Designing a minibinder against a Spirochaetia mandelate racemase family protein

Target sequence: MRSPLMLEVTAVPAKLMLKTPFHIAHGSCDYRENVFLQMKTDKKTAYGEAAVVPYYGVTKEQILEDLQHTITPEMIRENQTLEVVNSFSYTMSACAYTTAMLGLQEKAPDQSNSNSVRGSSFTIAYISDMQRMLEAIASCGFSTIKLKAGFPDDVQRITLIRERFPDLRIRLDANQGWSFSEAQSIIEQLQDQNIELIEEPIAGSPEALRVLSSLSDIPIILDETVQTLDDLTRYAGSVAGIVVKIAKSGGPQAAKRLIQEAEKHSLDVLLSCMVESSLAVTSALTLEPLCKWIDLDGPILLADDPFSGLTYRNELPFGALQELTPSPKLLELFASTKPFILEP

Starting 90-residue binder: SKEKKTAEMIVKFLIKLFKSVKELIIPKDEDYAEQLQEIIDLLENGDLEEAKEKIKKVKEELKKDHPEFGFMVEAVPENVQRAMELAKKG

Predicted starting complex, target first:
């Protein structure tokens, strides 16, 4: 296909209202505000999403500026994707751009390999009241949960969950909240409770994680510990896998390269997301066949997803970027916003 | 019994721990590697009281001489004591 003649590119922030936000403090915001990208050509319109993650210290204004400053008509016309990821100041901006570029392609991503019987997990936040915790799990509608751990009562909570739900798949995410002795004791007490995996048990050295991994068959998976390729190499012999998020990696192509590097080191991959719409999750789905586990519950958290066309069957998401439909509200935001690239 | 089976599981778990720590220390200190092997042998033979006493001594020395490994066995004497108590009940 020849380069497009007409090109319009627009970026807008949009609120993602949460269904049932969990917060402890008064005044907490019950939404995320992500930045959405529209690329319109004479043949096709495609979209991208940049997660705005407040605890990274990044604002929607910074993401907007990054997109507007970095994207050029030449990048789009020359189909530049992976090679320009590092031109963006933020990986989330690069993710929005490369998702949109993937959506401009005529061929939908292949999802025929989605014969996996393993669905997404659903995240259960810390709930100190044991009865309320059990009720939240009973009502979530998922057969796999990711339980937030790292708390003094973890063994009691997990034991109660297993007694109540004998067939539930349980993943743990401690966010480095255990000491080595705590992690050791927890693994010892829970090794026969059919725990599927543990994310980030400790903030520890490769040696400490290697010892923890040797104590049971429960896979240890690293997220925040592995930030660079040097980290990946450093920890490869000590754990079973890593977490990959397209927002963190700079989009689906960059995430694919990271997954391929993980494979070279015999590391399995857990494909995850941030609080993101169906657009970002659908972008990530091309990677699902390369991943051992998925944790793609972002759209389920939303009261009003700005895209329709993603469905969950047996808790496994299905969709294609070319088949997603933006909401009328999102379309109106784009229509009322001046394009930052306009080439007739 | 359930208590006896639990005690055996704890002992197997501790053997794995000491084998893993021994492998880390072999290139750095052969004398400690030998002491860790003696602990492994005692645990494998079921000599839990003798293992517990040797673990206490080695733990204090290891924390002093190799603090990067000593924290890994900090709670182990309590684990052995728990296994001994469960074995008596079974």
């Amino acid at each position: 296909m020849r380069s497009p003649l007409m090109l319009e590119v627009t970026a807008v922030p949009a609120k993602l209202m949460l269904k049932t936000p969990f917060h402890i403090a008064h005044g907490s915001c019950d939404y995320r505000e992500n930045v959405f990208l529209q690329m319109k050509t004479d043949k096709k319109t495609a979209y991208g999403e940049a997660a705005v993650v407040p605890y990274y210290g990044v604002t929607k204004e910074q993401i907007l500026e990054d997109l507007q400053h970095t994207i050029t008509p030449e990048m789009i016309r020359e189909n530049q994707t992976l090679e320009v990821v590092n031109s963006f100041s933020y990986t989330m901006s690069a993710c929005a751009y490369t998702t949109a570029m993937l959506g401009l392609q005529e061929k939908a991503p292949d999802q025929s390999n989605s014969n996996s019987v393993r669905g997404s997990s659903f995240t259960i936040a810390y709930i100190s009241d044991m009865q309320r915790m059990l009720e939240a799990i009973a009502s979530c509608g998922f057969s796999t949960i990711k339980l937030k751990a790292g708390f003094p009562d973890d063994v009691q909570r997990i034991t109660l969950i297993r007694e109540r739900f004998p067939d539930l798949r349980i993943r743990l995410d401690a966010n480095q909240g255990w000491s080595f002795s705590e992690a050791q004791s927890i693994i010892e007490q829970l090794q026969d409770q059919n725990i599927e995996l543990i994310e980030e048990p400790i903030a520890g050295s490769p040696e400490a994680l290697r010892v923890l991994s040797s104590l049971s068959d429960i896979p240890i998976i690293l997220d925040e510990t592995v930030q660079t390729l040097d980290d990946l190499t450093r920890y490869a012999g000590s754990v079973a896998g890593i977490v990959v998020k397209i927002a963190k990696s700079g989009g689906p192509q960059a995430a694919k390269r990271l997954i391929q590097e993980a494979e070279k080191h015999s590391l399995d991959v857990l494909l995850s997301c941030m609080v993101e719409s169906s657009l970002a999750v659908t972008s990530a789905l091309t990677l699902e066949p390369l991943c051992k586990w998925i944790d793609l519950d972002g759209p389920i958290l939303l009261a009003d997803d700005p895209f329709s066309g993603l469905t969950y069957r047996n808790e496994l998401p299905f969709g294609a970027l070319q088949e997603l439909t933006p909401s009328p509200k999102l379309l109106e935001l784009f229509a009322s916003t001046k394009p930052f690239i306009l080439e007739p | 019994s359930k208590e006896k089976k639990t005690a055996e599981m704890i002992v197997k778990f501790l053997i794995k721990l000491f084998k893993s720590v021994k492998e880390l220390i072999i290139p750095k200190d052969e004398d400690y590697a030998e002491q860790l092997q003696e602990i492994i042998d005692l645990l494998e033979n079921g000599d839990l009281e003798e293992a517990k006493e040797k673990i206490k001594k080695v733990k204090e020395e290891l924390k002093k001489d190799h603090p990067e490994f000593g924290f890994m066995v900090e709670a182990v004497p309590e684990n052995v004591q728990r296994a001994m108590e469960l074995a008596k009940k079974g």

The target was a mandelate racemase/muconate lactonizing enzyme C-terminal domain-containing protein. Its site was mostly helical, with nonpolar Phe180, Ala208, Val211 and Leu215 lying among polar residues such as Gln184, Glu188, Glu207 and Ser214. The starting binder met it with helix 1, including Phe13, Leu17 and Ser20, and helix 4, including Phe71, Met72 and Arg82. All structures and binding outcomes here were computed, and none was measured.

1. Grafting Val21Ile onto the starting binder improved its predicted grip on the target. Val21, in helix 1, had made no lasting contact, whereas isoleucine reached the target's Val211. The extra carbon probably helped cover this nonpolar side chain. Although the binder lost the Met9 contact with Gln191 and the Asn79 hydrogen bond to Gln184, this became the best design so far.

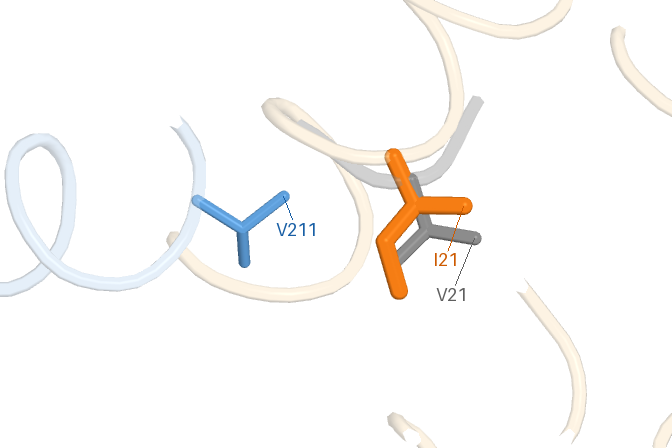
Val21Ile beside the target's Val211, with the old side chain gray, the new one orange and target residues blue. The close-ups each come from a single predicted structure, whose polar contacts are dashed; the text goes by what most predictions agree on, which may be fewer bonds.

2. Following Phe13His and Met72Phe, the target was predicted to be bound much worse than by the best design so far. Phe13 had lain against the target's Gln184, Ile187, Glu188 and Leu215, and Met72, in helix 4, against Phe180, Glu207, Ala208 and Val211. The new design could not be placed reliably. Histidine is more polar than phenylalanine, and phenylalanine is stiffer than methionine, so either mutation could have spoiled the fit. Both were discarded.

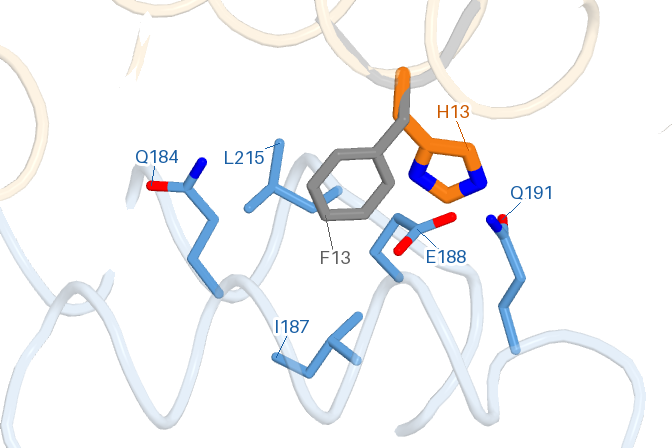
Phe13His laid onto the earlier pose, near the target's Gln184, Ile187, Glu188 and Leu215.

3. With Leu17Pro and Ala75Thr in the binder, the modelled complex was much less stable. Leu17 had rested on the target's Leu215, while Ala75 only grazed Ser181. No trustworthy binding arrangement emerged, and the pair was dropped. Proline lacks the backbone NH that a helix needs for hydrogen bonding, making damage to helix 1 plausible, though the threonine may have contributed.

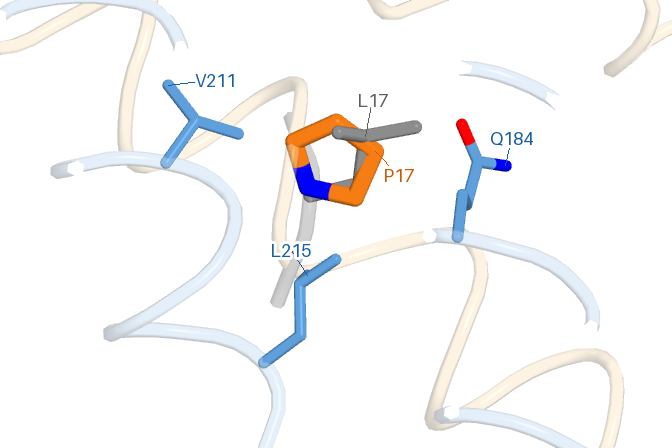
Leu17Pro laid onto the earlier pose, with the target's Gln184, Val211 and Leu215.

4. Following Ile10Val and Phe13Tyr, the binder was predicted to bind much more weakly. Position 10 brushed the target's Glu188 before and after. Tyr13 kept Glu188 and Leu215 and hydrogen-bonded to Gln191, but left Gln184 and Ile187. The binder's Lys16 gained a hydrogen bond to the Leu215 backbone, while Leu17, Ile21 and Phe71 lost contact with Leu215, Val211 and Ala208, respectively. The new hydrogen bonds apparently did not repay the lost nonpolar packing, and neither mutation was kept.

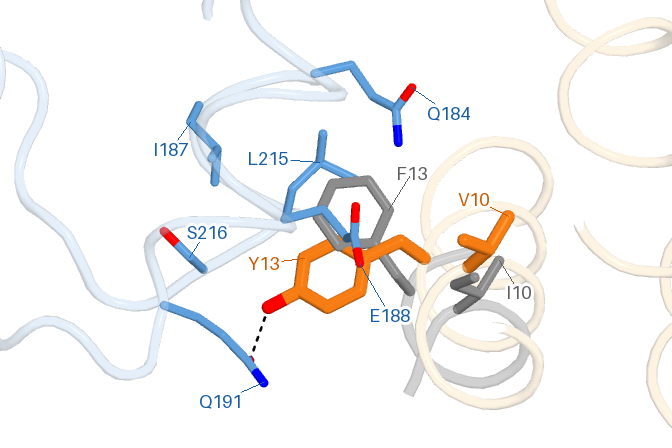
Phe13Tyr and Ile10Val, with the target's Gln184, Glu188, Gln191 and Leu215.

5. Adding Phe13Trp and Lys16Arg to the best design so far greatly loosened its predicted grip. Both original helix 1 residues had touched the target's Leu215, and the new contacts were too uncertain to interpret. Arginine preserves the charge, so crowding by the larger tryptophan ring is a reasonable suspicion, but the two were not tested apart. Both were set aside.

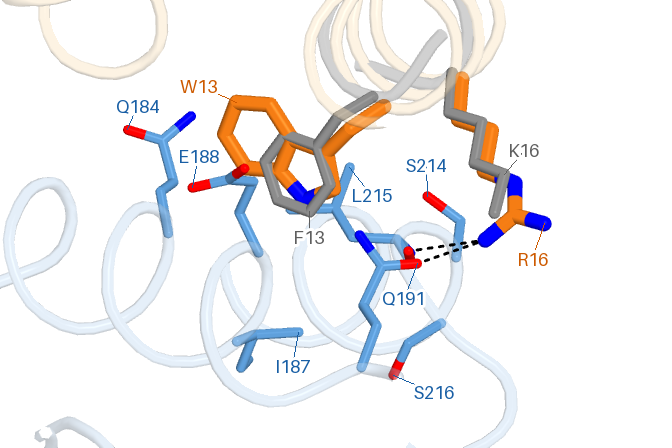
Phe13Trp and Lys16Arg near the target's Gln184, Glu188, Ser214 and Leu215.

6. After Ile21Phe, the target was expected to be bound much worse than by the best design so far. Phenylalanine still touched the target's Val211, and the binder's Leu24 now did too, so the contacts alone did not explain the drop. Taken with valine and isoleucine, the result suggested that position 21 suits a medium aliphatic side chain better than a bulky ring. Ile21 stayed.

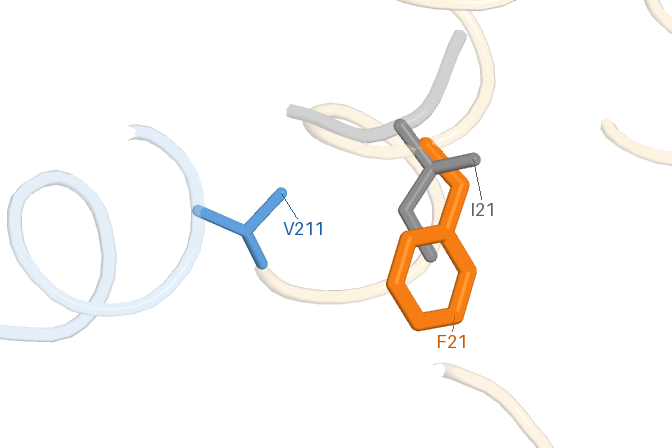
Ile21Phe beside the target's Val211.

7. Once the binder acquired Leu17Glu and Leu24Arg, the computed complex was far less stable. Leu17 had contacted the target's Leu215, and Leu24 had lain along Glu207 and Arg210. The design had no dependable placement and was dropped. Burying a glutamate near nonpolar surface is costly, and an arginine at 24 could repel Arg210 even while attracting Glu207, so either mutation might have been responsible.

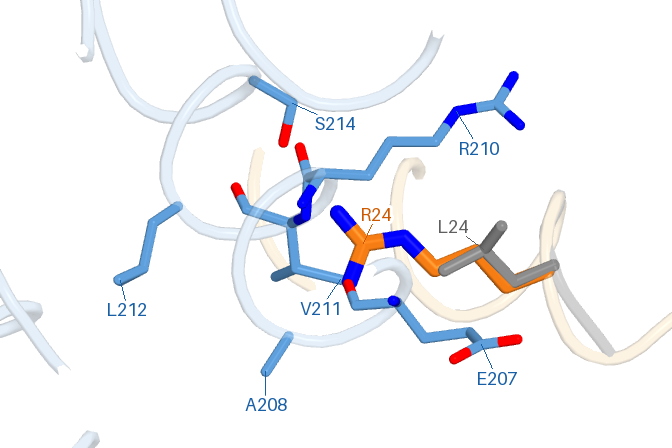
Leu24Arg laid onto the earlier pose, near the target's Glu207, Arg210 and Val211.

8. Following Phe13Ile and Glu85Asp, the binder was predicted to bind more strongly. Ile13 held on to the target's Glu188 and Leu215 but gave up Gln184 and Ile187. Position 85, in helix 4, had no steady contact in either form. The binder's Met9 regained Gln191, while Ile21 lost Val211 and Phe71 lost Ala208. A smaller nonpolar residue at 13 may have let helix 1 sit more comfortably, but the contacts did not clearly account for the gain, and neither mutation was isolated. Both entered the best design so far.

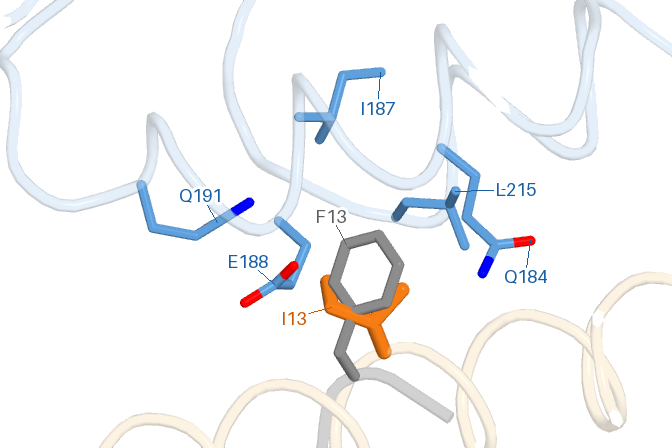
Phe13Ile among the target's Gln184, Ile187, Glu188 and Leu215.

9. Introducing Met72Gly into the best design so far sharply loosened its modelled grip. Methionine had spanned the target's Phe180, Glu207, Ala208 and Val211, and with glycine the binder found no convincing position. Removing the side chain probably emptied a central hydrophobic contact, and glycine may also have weakened helix 4. This single mutation showed that the predicted interface depended on position 72, and Met72 was retained.

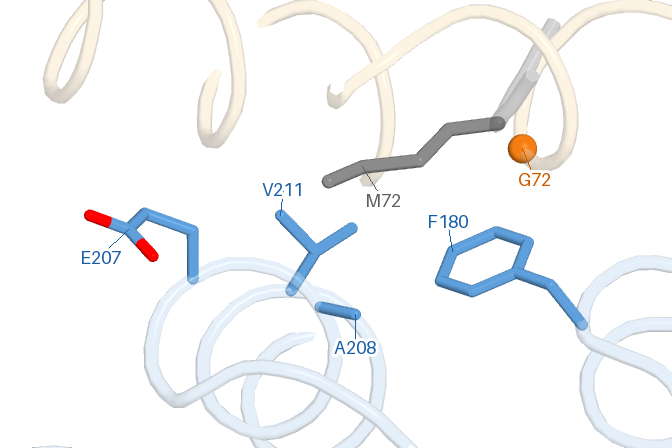
Met72Gly laid onto the earlier pose, facing the target's Phe180, Glu207, Ala208 and Val211.

10. Following Leu17Ser, the target was predicted to be held much less well than by the best design so far. Leu17, which by now lay against the target's Phe180, gave way to a serine hydrogen-bonded to Gln184. The binder's Ile21 recovered Val211, but Ser20 lost its hydrogen bond to Ser214. A small polar group seemed a poor exchange for leucine's hydrophobic bulk, a reading consistent with the proline and glutamate designs. Leu17 was kept.

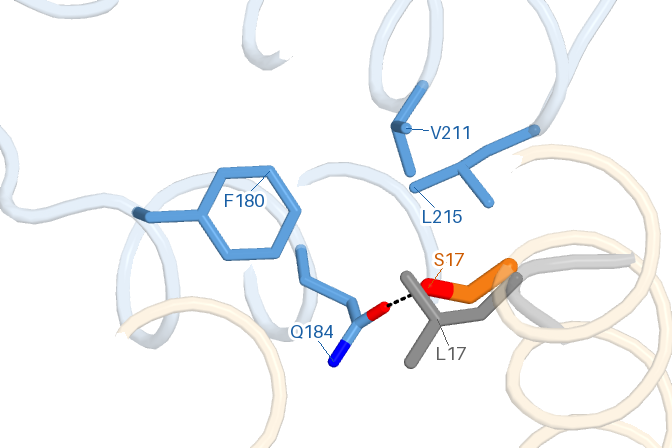
Leu17Ser with the target's Phe180, Gln184, Val211 and Leu215.

11. With Phe71Glu and Lys89Ala, the predicted complex was much less stable. Phe71 had touched the target's Phe180, whereas glutamate hydrogen-bonded to the side chain and backbone of Ser205. Position 89 stayed clear of the interface. The binder shifted, so that its Lys12 and Lys16 formed salt bridges with Glu188 and its Glu68 came near the like-charged Glu207. Its Met9, Ile13 and Arg82 lost Gln191, Leu215 and Glu188, respectively. Losing the aromatic contact was the likelier cause, although it was not tested alone. Neither mutation was carried forward.

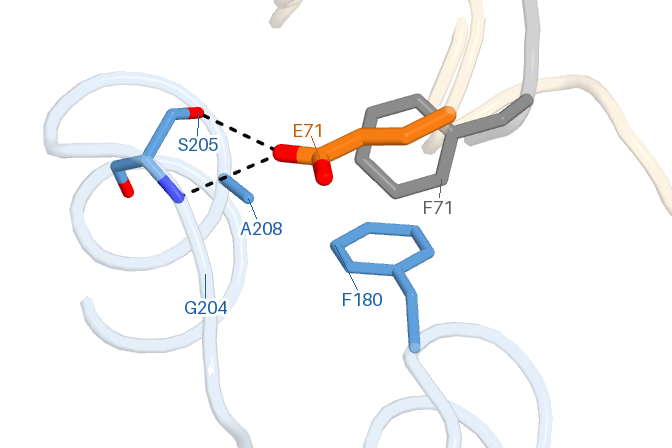
Phe71Glu near the target's Phe180, Ser205 and Ala208.

12. After Ile10Met and Lys16Gln, the binder was expected to bind far more weakly. Ile10 had lain against the target's Glu188, and Lys16 had both touched Leu215 and hydrogen-bonded to its backbone. The resulting placement was unreliable, and the pair was dropped. Glutamine may have lacked lysine's reach and charge, or methionine may have fitted poorly beside Glu188.

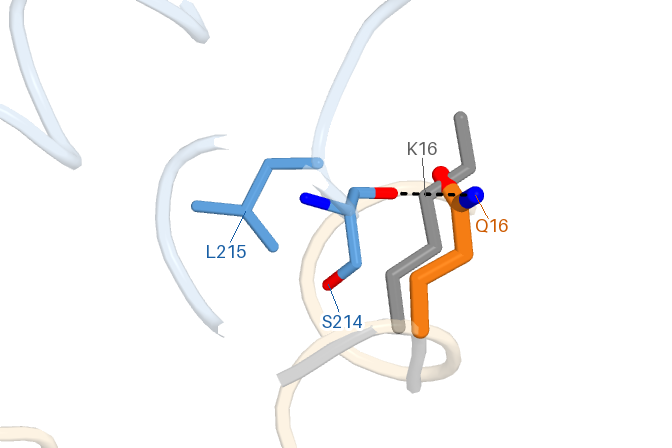
Lys16Gln beside the target's Ser214 and Leu215.

13. Grafting Arg82Asn onto the best design so far greatly weakened its predicted hold. Arg82, in helix 4, had formed a salt bridge with the target's Glu188, while the shorter, neutral asparagine made no lasting contact. No other contact change was seen, which pointed to this charge pair as an important part of the interface. Arg82 remained.

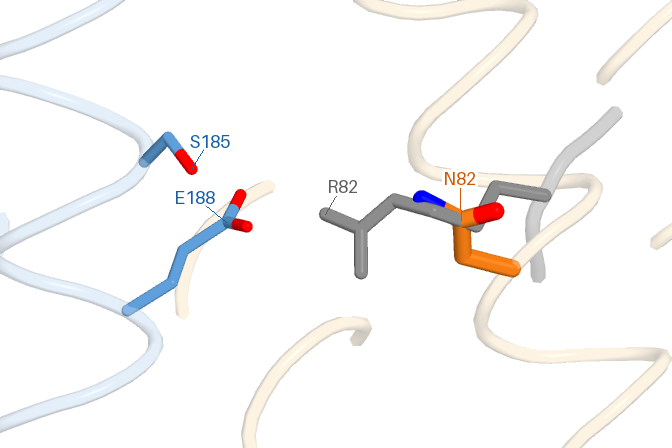
Arg82Asn near the target's Ser185 and Glu188.

14. Following Asp31Lys and Ala33Gly, the target was predicted to be bound better than by the best design so far. Both positions lay in helix 2 and had no steady target contact before or after, so their contacts offered no explanation. The charge reversal might have suited the acidic residues of the site from a distance, or the glycine might have altered the binder's local shape. Both mutations were carried forward.

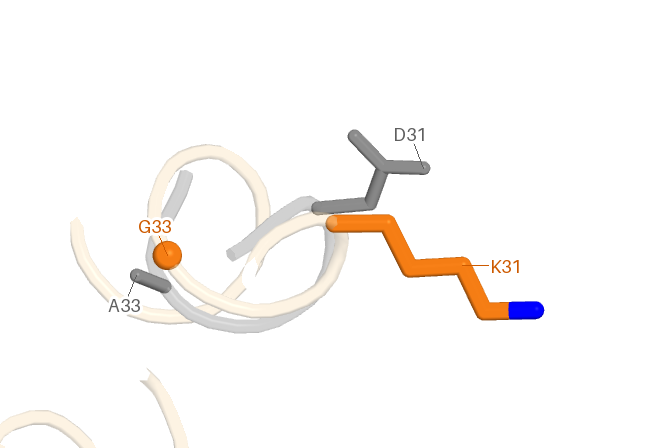
Asp31Lys and Ala33Gly, with no target residue close enough to be drawn.

15. When the binder acquired Leu14Arg and Met72Tyr, the modelled complex became much less stable. Leu14, in helix 1, had only skimmed the target's Gln184, while Met72 still lay across Phe180, Glu207, Ala208 and Val211. No credible arrangement was found, and both mutations were discarded. As in the design with phenylalanine at 72, a rigid ring may have fitted worse than flexible methionine, though the new charge at 14 could also have done harm.

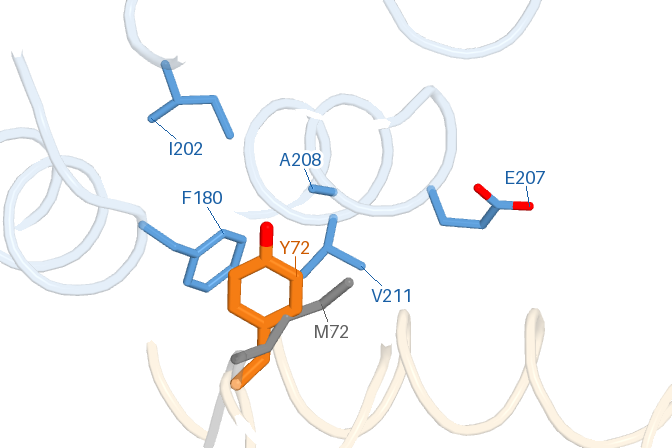
Met72Tyr laid onto the earlier pose, with the target's Phe180, Glu207, Ala208 and Val211.

The best design overall was design 14, carrying Phe13Ile, Val21Ile, Asp31Lys, Ala33Gly and Glu85Asp. It was predicted to bind far better than the starting binder, with a confidently modelled interface.

Final sequence: SKEKKTAEMIVKILIKLFKSIKELIIPKDEKYGEQLQEIIDLLENGDLEEAKEKIKKVKEELKKDHPEFGFMVEAVPENVQRAMDLAKKG

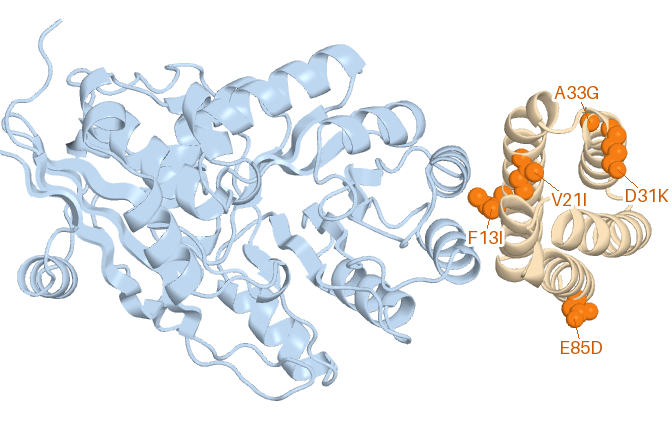
The final complex, with the target pale blue, the binder pale orange and side chains that differ from the start shown as orange spheres.

For this target, the predictions favored a nonpolar center on binder helices 1 and 4. Flexible Met72 covered the target's Phe180, Ala208 and Val211, with Leu17 and aromatic Phe71 also against Phe180. Medium aliphatic side chains suited position 21, beside Val211, and apparently position 13, beside Leu215. Around this center, the predictions favored a long, positive side chain at 82 to pair with Glu188. The final model also placed the binder's Lys16 against Leu215 and Leu24 along Glu207 and Arg210, with a hydrogen bond from Ser20 to Ser214 and salt bridges from Glu23 to Arg210 and Lys28 to Glu207.

The clearest things to avoid were a bulky ring at 21, a small polar residue at 17, removing the side chain at 72 and losing the salt bridge at 82. Paired mutations also cautioned, less firmly, against histidine, tyrosine or tryptophan at 13, rings at 72, proline at 17 and charges at 17 or 71. Where new hydrogen bonds came at the expense of nonpolar contacts, the predictions favored keeping the nonpolar contacts.